# Designing a minibinder against a bacterial alanine racemase domain

The target is an alanine racemase N-terminal domain-containing protein from bacteria. Alanine racemases interconvert the L and D forms of alanine, and bacteria build the D form into their cell walls.

Target sequence: MSDDWHTLANPDEIPSPALLLFADRVEENIRRMIAMAGSADRLRPHVKTHKLGEIVQLQLKAGITRFKCATIAEAEMLAQAGARDVLLANQLVGPNAGRLAKLAGWFREVHFSTIADDAEALGNLASAGQEAGITLPVLLDLDAGMGRTGVPLGQAALTLYKLIDQLPGVEPAGLHLYD

The binding site is made mostly of two stretches of helix. One runs from Ala119 to Gln130 and offers small residues, such as Gly123 and Ala126, among polar ones. The other runs from Gln155 to Gln166 and mixes greasy residues (Leu158, Leu163) with the positively charged Lys162. Asp118, Leu167 and Pro168 sit in loops at the edges.

The binder is a 72-residue minibinder that meets this surface mainly with its strands and the loops between them.

Starting design: MKLELVLDYDDGSILYKFIDKDTGDVYYAAQESDTTVSVLKNGKVIKKFEDYSSAEDALDEAIKYIEEEVNS

This is the structural model for those sequences.
């Protein structure tokens, strides 16, 4: 028999008993993901598939503490839902570096991080951090031979990682590989 | 000399930091690929030297550019 409850997109349109059954199904799927990973701290789920703070809260209850998102709005939703470690895994353009810095200043107990793969993006993040009076954690986005995004391995990657360490307003937070 | 070199890594990476002694402005020349060096002023990219035969050739041009910026 199919599991129709996991396909519902708008919980406001379902009765309260059906919402409870949906939550039970979500909790079971979360337990299965944790079991497959070996521990909750090996997971960093992306929120783009559901965008629901209630699902984030169920994930937190199950011991998942780290989350990945693609937009400022998703990062804010994660922080409002109680997430403590939020990676914005997208190249921030235009005013979005400043928006992330403001969000991080608002939610001081939340660890916000993002990615970068070029000097212009790093400079924009550094300026945003300085203007907000914070230091933004930045992961260097690497292209490990896939040809998708990120700086290729080698001298350029080493240089950009050191640049993260040099620029006031940002700090190195590790490496990011697109998977 | 108006421009002081304050950072030069000894590991093959091309990341140089210069300070304009008169203004305190901070410049970087940073390798972004095998053929490209970017110049940053106070954390902002102000010029890219792209499509050179090597990053070292791009660096030579980046250093000249920084010297001109400081003296202008």
């Amino acid at each position: 028999m199919s599991d129709d409850w996991h396909t519902l997109a708008n919980p406001d349109e379902i009765p309260s008993p059906a919402l409870l059954l949906f939550a039970d199904r979500v909790e079971e799927n979360i337990r299965r993901m944790i079991a497959m990973a070996g521990s909750a701290d090996r997971l960093r789920p992306h929120v783009k598939t559901h965008k629901l703070g209630e699902i984030v809260q169920l994930q937190l209850k199950a011991g998942i503490t780290r989350f990945k998102c693609a937009t400022i709005a998703e990062a804010e939703m994660l922080a409002q839902a109680g997430a403590r470690d939020v990676l914005l895994a997208n190249q921030l353009v235009g005013p979005n570096a400043g928006r992330l810095a403001k969000l991080a200043g608002w939610f001081r107990e939340v660890h916000f991080s993002t990615i970068a793969d070029d000097a212009e993006a790093l400079g924009n993040l550094a300026s945003a951090g300085q203007e907000a009076g914070i230091t933004l954690p930045v992961l260097l986005d690497l292209d490990a031979g896939m040809g998708r995004t990120g700086v290729p391995l080698g001298q350029a990657a080493l240089t950009l990682y050191k640049l993260i360490d040099q620029l006031p307003g940002v700090e190195p937070a590790g490496l990011h590989l697109y998977d | 000399m108006k421009l002081e070199l304050v950072l030069d890594y000894d590991d093959g990476s091309i990341l140089y930091k210069f300070i304009d002694k008169d203004t305190g402005d901070v410049y970087y020349a940073a390798q972004e690929s095998d053929t490209t060096v970017s110049v940053l002023k106070n954390g902002k990219v102000i010029k890219k030297f792209e499509d050179y035969s090597s990053a070292e050739d791009a660096l030579d041009e980046a250093i000249k550019y920084i010297e001109e910026e400081v003296n202008s």

No laboratory test stands behind any of this: the structures and the effects on binding are all model predictions. Each round mutated the parent, meaning the best design so far, and a mutation was carried forward only if the prediction favored it.

## Strand 3 and the first loop

Round 1 was Y28F, on strand 3 of the binder. Predicted affinity was about level with the parent, so Tyr28 stayed. In the parent, Tyr28 packed against the target's Leu163, Gln166 and Leu167, and its side chain hydrogen-bonded to the backbone of Gln166. Phe28 kept all the packing and lost only the hydrogen bond. The aromatic ring probably matters more here than the hydroxyl.

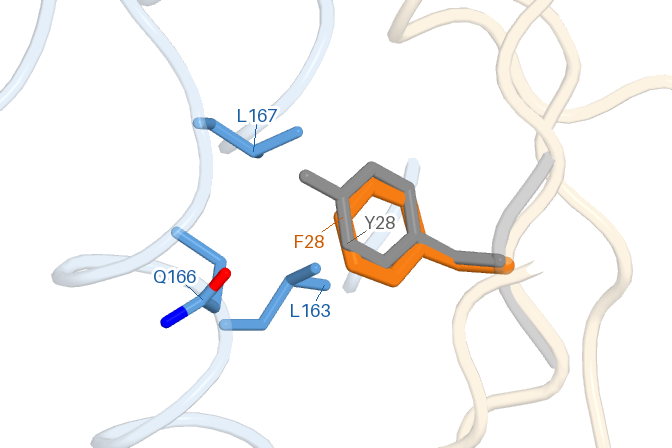
Y28F in close-up, with the old side chain in gray, the new one in orange and the target's Leu163, Gln166 and Leu167 in blue. Each close-up shows one of several predicted models, with close polar atoms joined by dashes; a bond that most other predictions lack is treated as absent in the text.

Round 2 was Y9H, in the loop after strand 1. The prediction showed no clear difference, and the parent was kept. Tyr9 lay against the target's Lys162. His9 did too, and added a hydrogen bond to it. Both side chains are aromatic and can sit beside a positive charge, which may be why the swap was neutral.

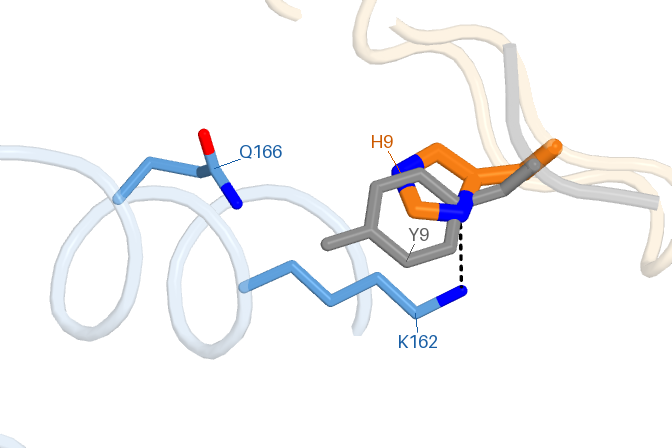
Y9H in close-up, beside the target's Lys162 and Gln166.

## The loop between strands 4 and 5

Round 3 was G43N. This was a better predicted binder than the parent, and Asn43 was carried forward. Gly43 had no side chain to offer and made only slight contact with the target's Gly123 and Leu167. Asn43 packed against Ala126, hydrogen-bonded to Gln130 and also reached the backbone of Pro168. A small polar side chain probably helps by giving this polar patch a partner.

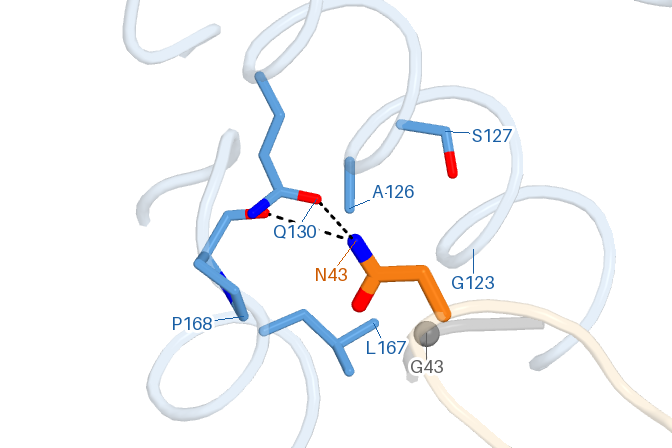
G43N in close-up, with the target's Gly123, Ala126, Gln130 and Pro168 among the residues drawn.

## Strand 3, facing the second helix

Round 4 was Q31M. It came out ahead of the parent in the prediction, so Met31 joined Asn43 in the new parent. Gln31 had packed against the target's Gln155, Ala156 and Thr159, and Met31 touched the same three. The contact list at this position therefore doesn't explain the gain, though a nonpolar side chain may suit the packing better than an amide. There were small shifts nearby: Gly12 gained a backbone hydrogen bond to Gln155 and Ser13 packed on Thr159, while Leu15 gave up its contact with Thr159.

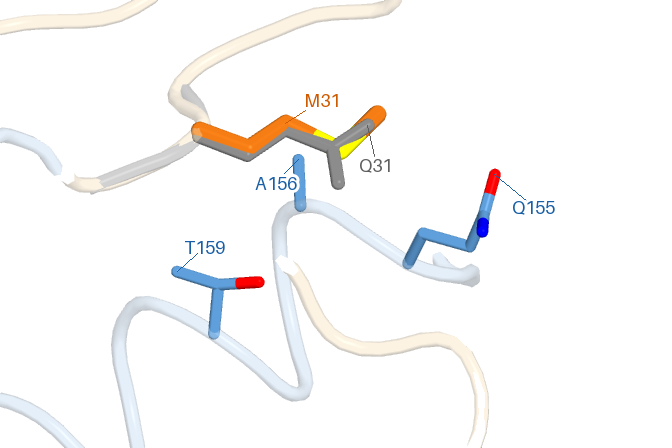
Q31M in close-up, against the target's Gln155, Ala156 and Thr159.

Round 5 brought back Y28F, now in the improved parent. Once more the predicted effect was close to nil, and Tyr28 remained. Phe28 again packed on Leu163, Gln166 and Leu167 without the hydrogen bond to the Gln166 backbone. This time the binder's Lys17 also lost its hydrogen bond to the Gln166 side of the site. Neither loss seems to weigh much in the prediction.

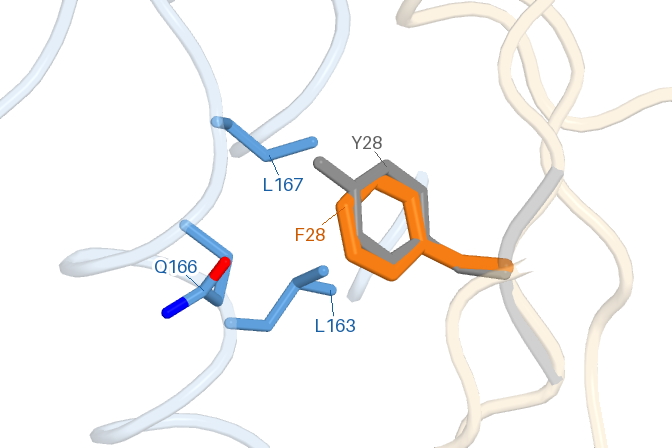
Y28F in close-up in the newer parent, with the target's Leu163, Gln166 and Leu167.

## The first loop and the middle of the sheet

Round 6 was S13T, in the loop leading into strand 2. Predicted affinity decreased, and Ser13 stayed. Ser13 packed on the target's Leu158 and Thr159 and hydrogen-bonded to Lys162. Thr13 kept that hydrogen bond and the Thr159 contact, but traded Leu158 for more contact with Lys162. The extra methyl group may be slightly too bulky for this spot.

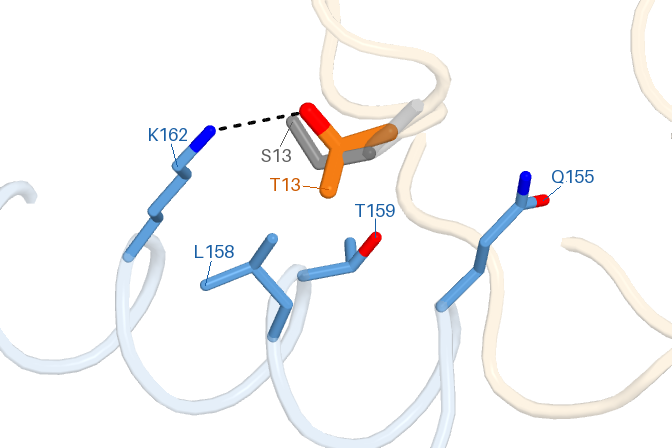
S13T in close-up, near the target's Leu158, Thr159 and Lys162.

Round 7 was A30L, on strand 3. It was a far poorer predicted binder, so Ala30 was kept. Ala30 only grazed the target's Thr159 and Leu163. With Leu30 the model could not settle on a reliable placement for the binder, which leaves no contacts to compare. The likeliest reason is size: a small residue fits where the strand runs close to the helix, and a large one may push the two apart.

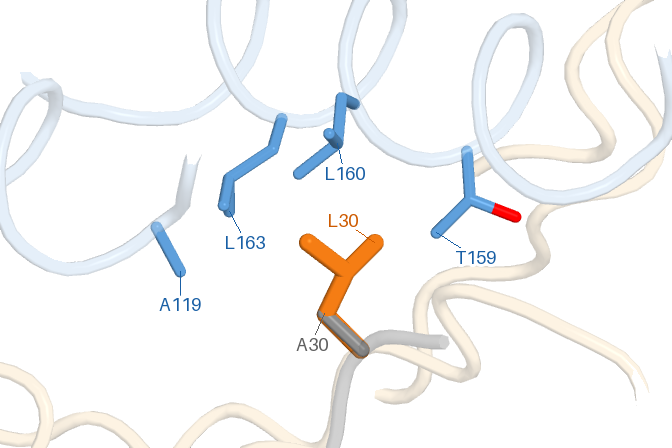
A30L in close-up, with the variant laid onto the earlier design's pose near the target's Ala119, Thr159, Leu160 and Leu163.

Round 8 was E32D, also on strand 3. The prediction barely separated it from the parent, and Glu32 stayed. Glu32 sat near the target's Asp118, a like charge, but packed on Asp118 and Ala119 and hydrogen-bonded to the backbone of Ala119. Asp32 kept that hydrogen bond and the Ala119 packing. Several contacts elsewhere disappeared, including those of Lys17 with Gln166 and Leu40 with Leu163, without a clear predicted cost.

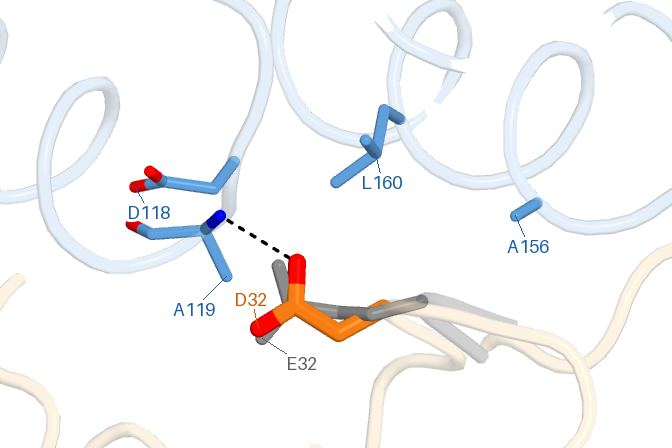
E32D in close-up, with the target's Asp118 and Ala119 among the residues drawn.

Round 9 was L15R, on strand 2. The predicted effect was strongly negative, and Leu15 was retained. Leu15 packed against the target's Leu163 and the side of Lys162. Arg15 left the model without a dependable pose. Placing a positive charge beside Lys162 and a greasy leucine is a plausible cause.

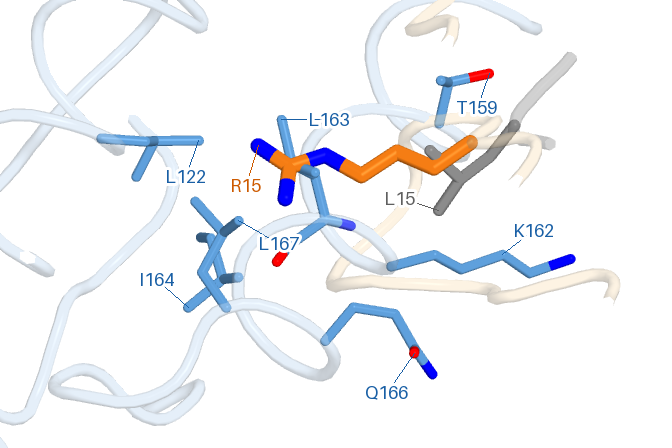
L15R in close-up, with the variant laid onto the earlier design's pose near the target's Lys162 and Leu163.

## Position 43 again

Round 10 was N43R. It fell far behind the parent in the prediction, and Asn43 was kept. In the parent, Asn43 packed on the target's Gly123 and Ala126 and hydrogen-bonded to Gln130 and the Pro168 backbone. No trustworthy pose emerged for Arg43, so its contacts can't be read. A long, charged side chain may simply be too much for this tight corner.

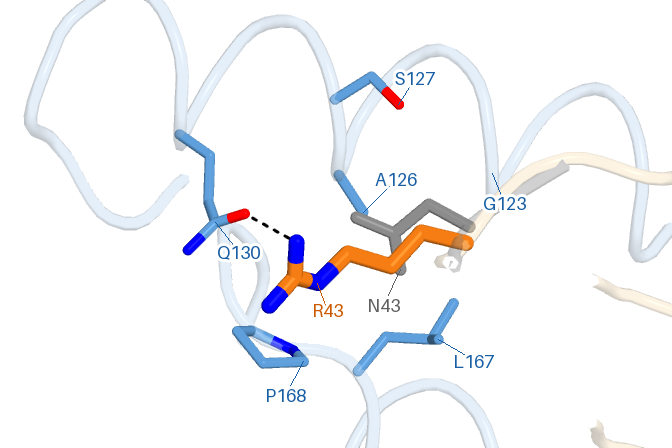
N43R in close-up, with the target's Gly123, Ala126, Gln130 and Pro168 among the residues drawn.

Round 11 was N43W, at the same position. This too was a poorer predicted binder, though by a smaller margin than the arginine, and Asn43 stayed. Trp43 packed on the target's Ala126, Ser127 and Gln130, but both of asparagine's hydrogen bonds were gone. More surface contact apparently did not make up for the lost polar pairing.

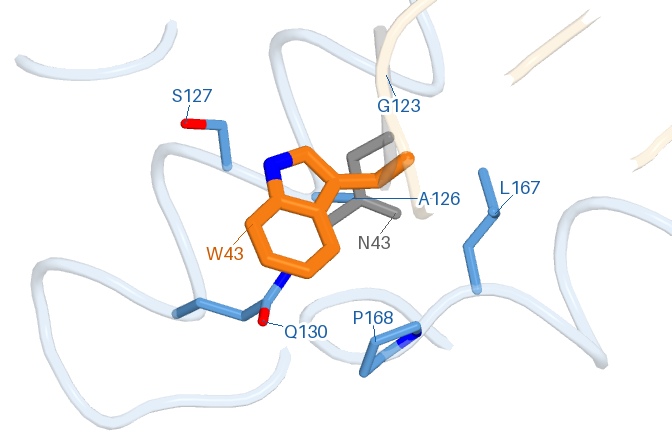
N43W in close-up, with the target's Ala126, Ser127 and Gln130 among the residues drawn.

## Revisiting the loop and the strands

Round 12 was Y9M. Predicted affinity dropped sharply, and Tyr9 was kept. Met9 still packed on the target's Lys162, just as Tyr9 did, so the contacts alone don't account for the fall. What went missing was the aromatic ring, which can interact favorably with a positive charge.

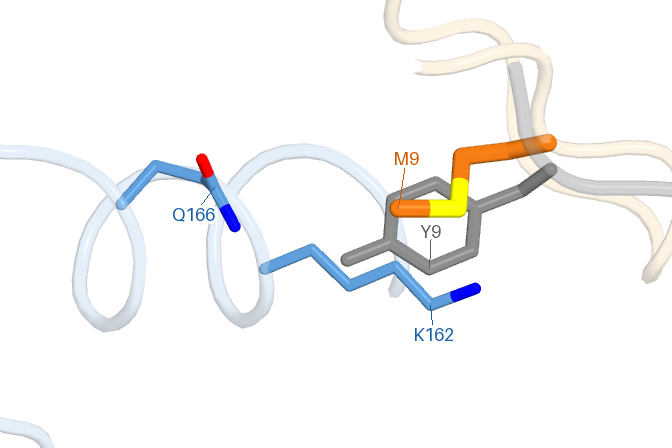
Y9M in close-up, beside the target's Lys162 and Gln166.

Round 13 was E32R. It was much worse in the prediction, and Glu32 stayed. An arginine near the target's Asp118 might look attractive on charge alone. Yet Arg32 made only faint contact with Ala156 and lost both the packing on Asp118 and Ala119 and the hydrogen bond to the Ala119 backbone. That hydrogen bond survived in E32D, so its loss may be part of the reason.

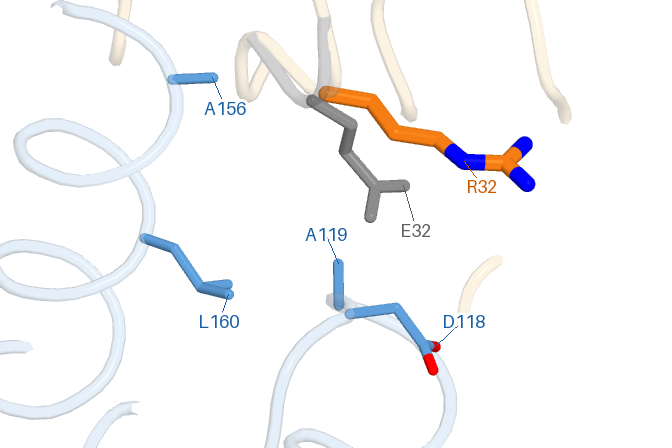
E32R in close-up, with the target's Asp118, Ala119 and Ala156 among the residues drawn.

Round 14 was L15Q. The prediction put it far behind, and Leu15 remained. As with arginine, the model found no pose it could rely on. Glutamine carries no charge, so charge can't be the whole story at this position; a polar side chain facing Leu163 is probably enough to do harm.

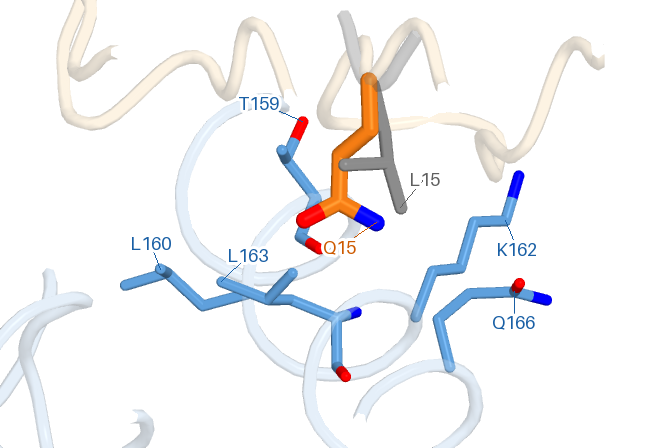
L15Q in close-up, with the variant laid onto the earlier design's pose near the target's Thr159, Lys162 and Leu163.

Round 15 was Y28H. It was a far poorer predicted binder, and Tyr28 was retained. The whole binder moved to a different pose, in which His28 packed on the target's Val93, outside the original site. Histidine is aromatic but more polar than tyrosine or phenylalanine, and probably suits the greasy Leu163 and Leu167 less well.

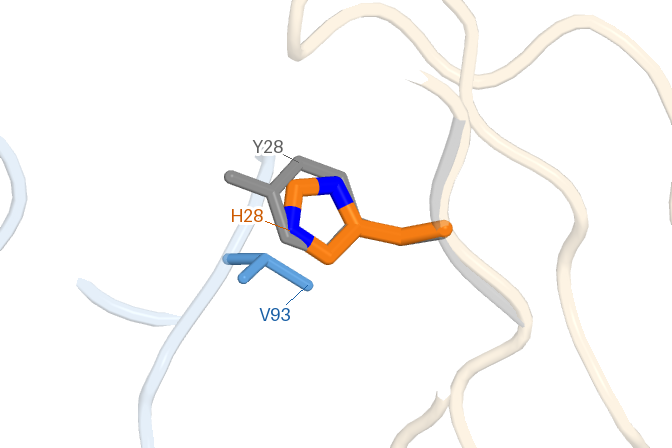
Y28H in close-up, with the old binder laid onto the new pose and the target's Val93 drawn.

Round 16 was Y9L. Predicted affinity again fell steeply, so Tyr9 stayed. Leu9 touched Lys162, but the hydrogen bonds from Ser13 to Lys162 and from Lys17 to Gln166 were lost. As with methionine, a greasy side chain without a ring appears to be a poor substitute here.

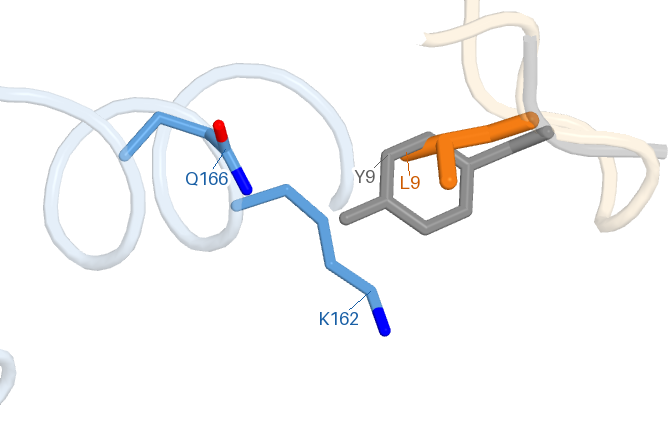
Y9L in close-up, beside the target's Lys162 and Gln166.

## The final interface

The best design overall is the parent that came out of round 4, carrying G43N and Q31M. Its predicted binding is far better than the starting design's, and the model is confident in its interface.

Final design: MKLELVLDYDDGSILYKFIDKDTGDVYYAAMESDTTVSVLKNNKVIKKFEDYSSAEDALDEAIKYIEEEVNS

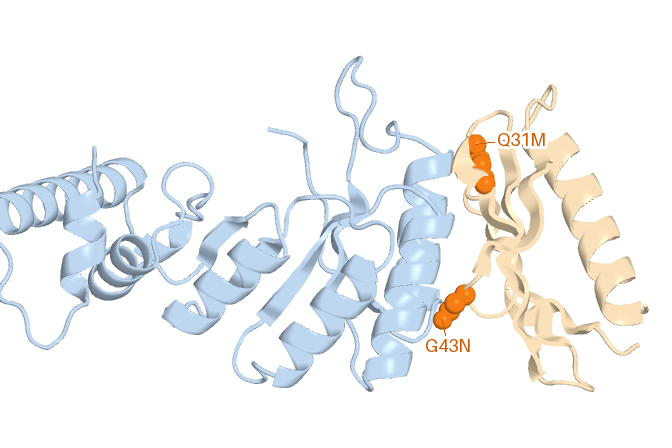
The whole final complex, with the target in pale blue, the binder in pale orange and the side chains that differ from the start, Asn43 and Met31, as orange spheres.

## What this target wants from a binder

These lessons describe what the predictions favor.

Beside Lys162, position 9 wants an aromatic ring: tyrosine and histidine were about equal, while methionine and leucine were much worse. Position 15, which meets Lys162 and Leu163, wants a greasy side chain such as leucine, and neither arginine nor glutamine was tolerated. Against Leu163 and Leu167, position 28 wants tyrosine or phenylalanine, not histidine.

Position 43 favors a small polar side chain that can pair with Gln130 and the Pro168 backbone. Glycine offers too little, and tryptophan and arginine did worse. Position 31 favored methionine over glutamine, for reasons the contacts leave open.

Near Ala119, position 32 accepts glutamate or aspartate but not arginine, despite Asp118 next door. Positions 13 and 30 did best with the small residues already there, serine and alanine, though each was tested with only one larger replacement.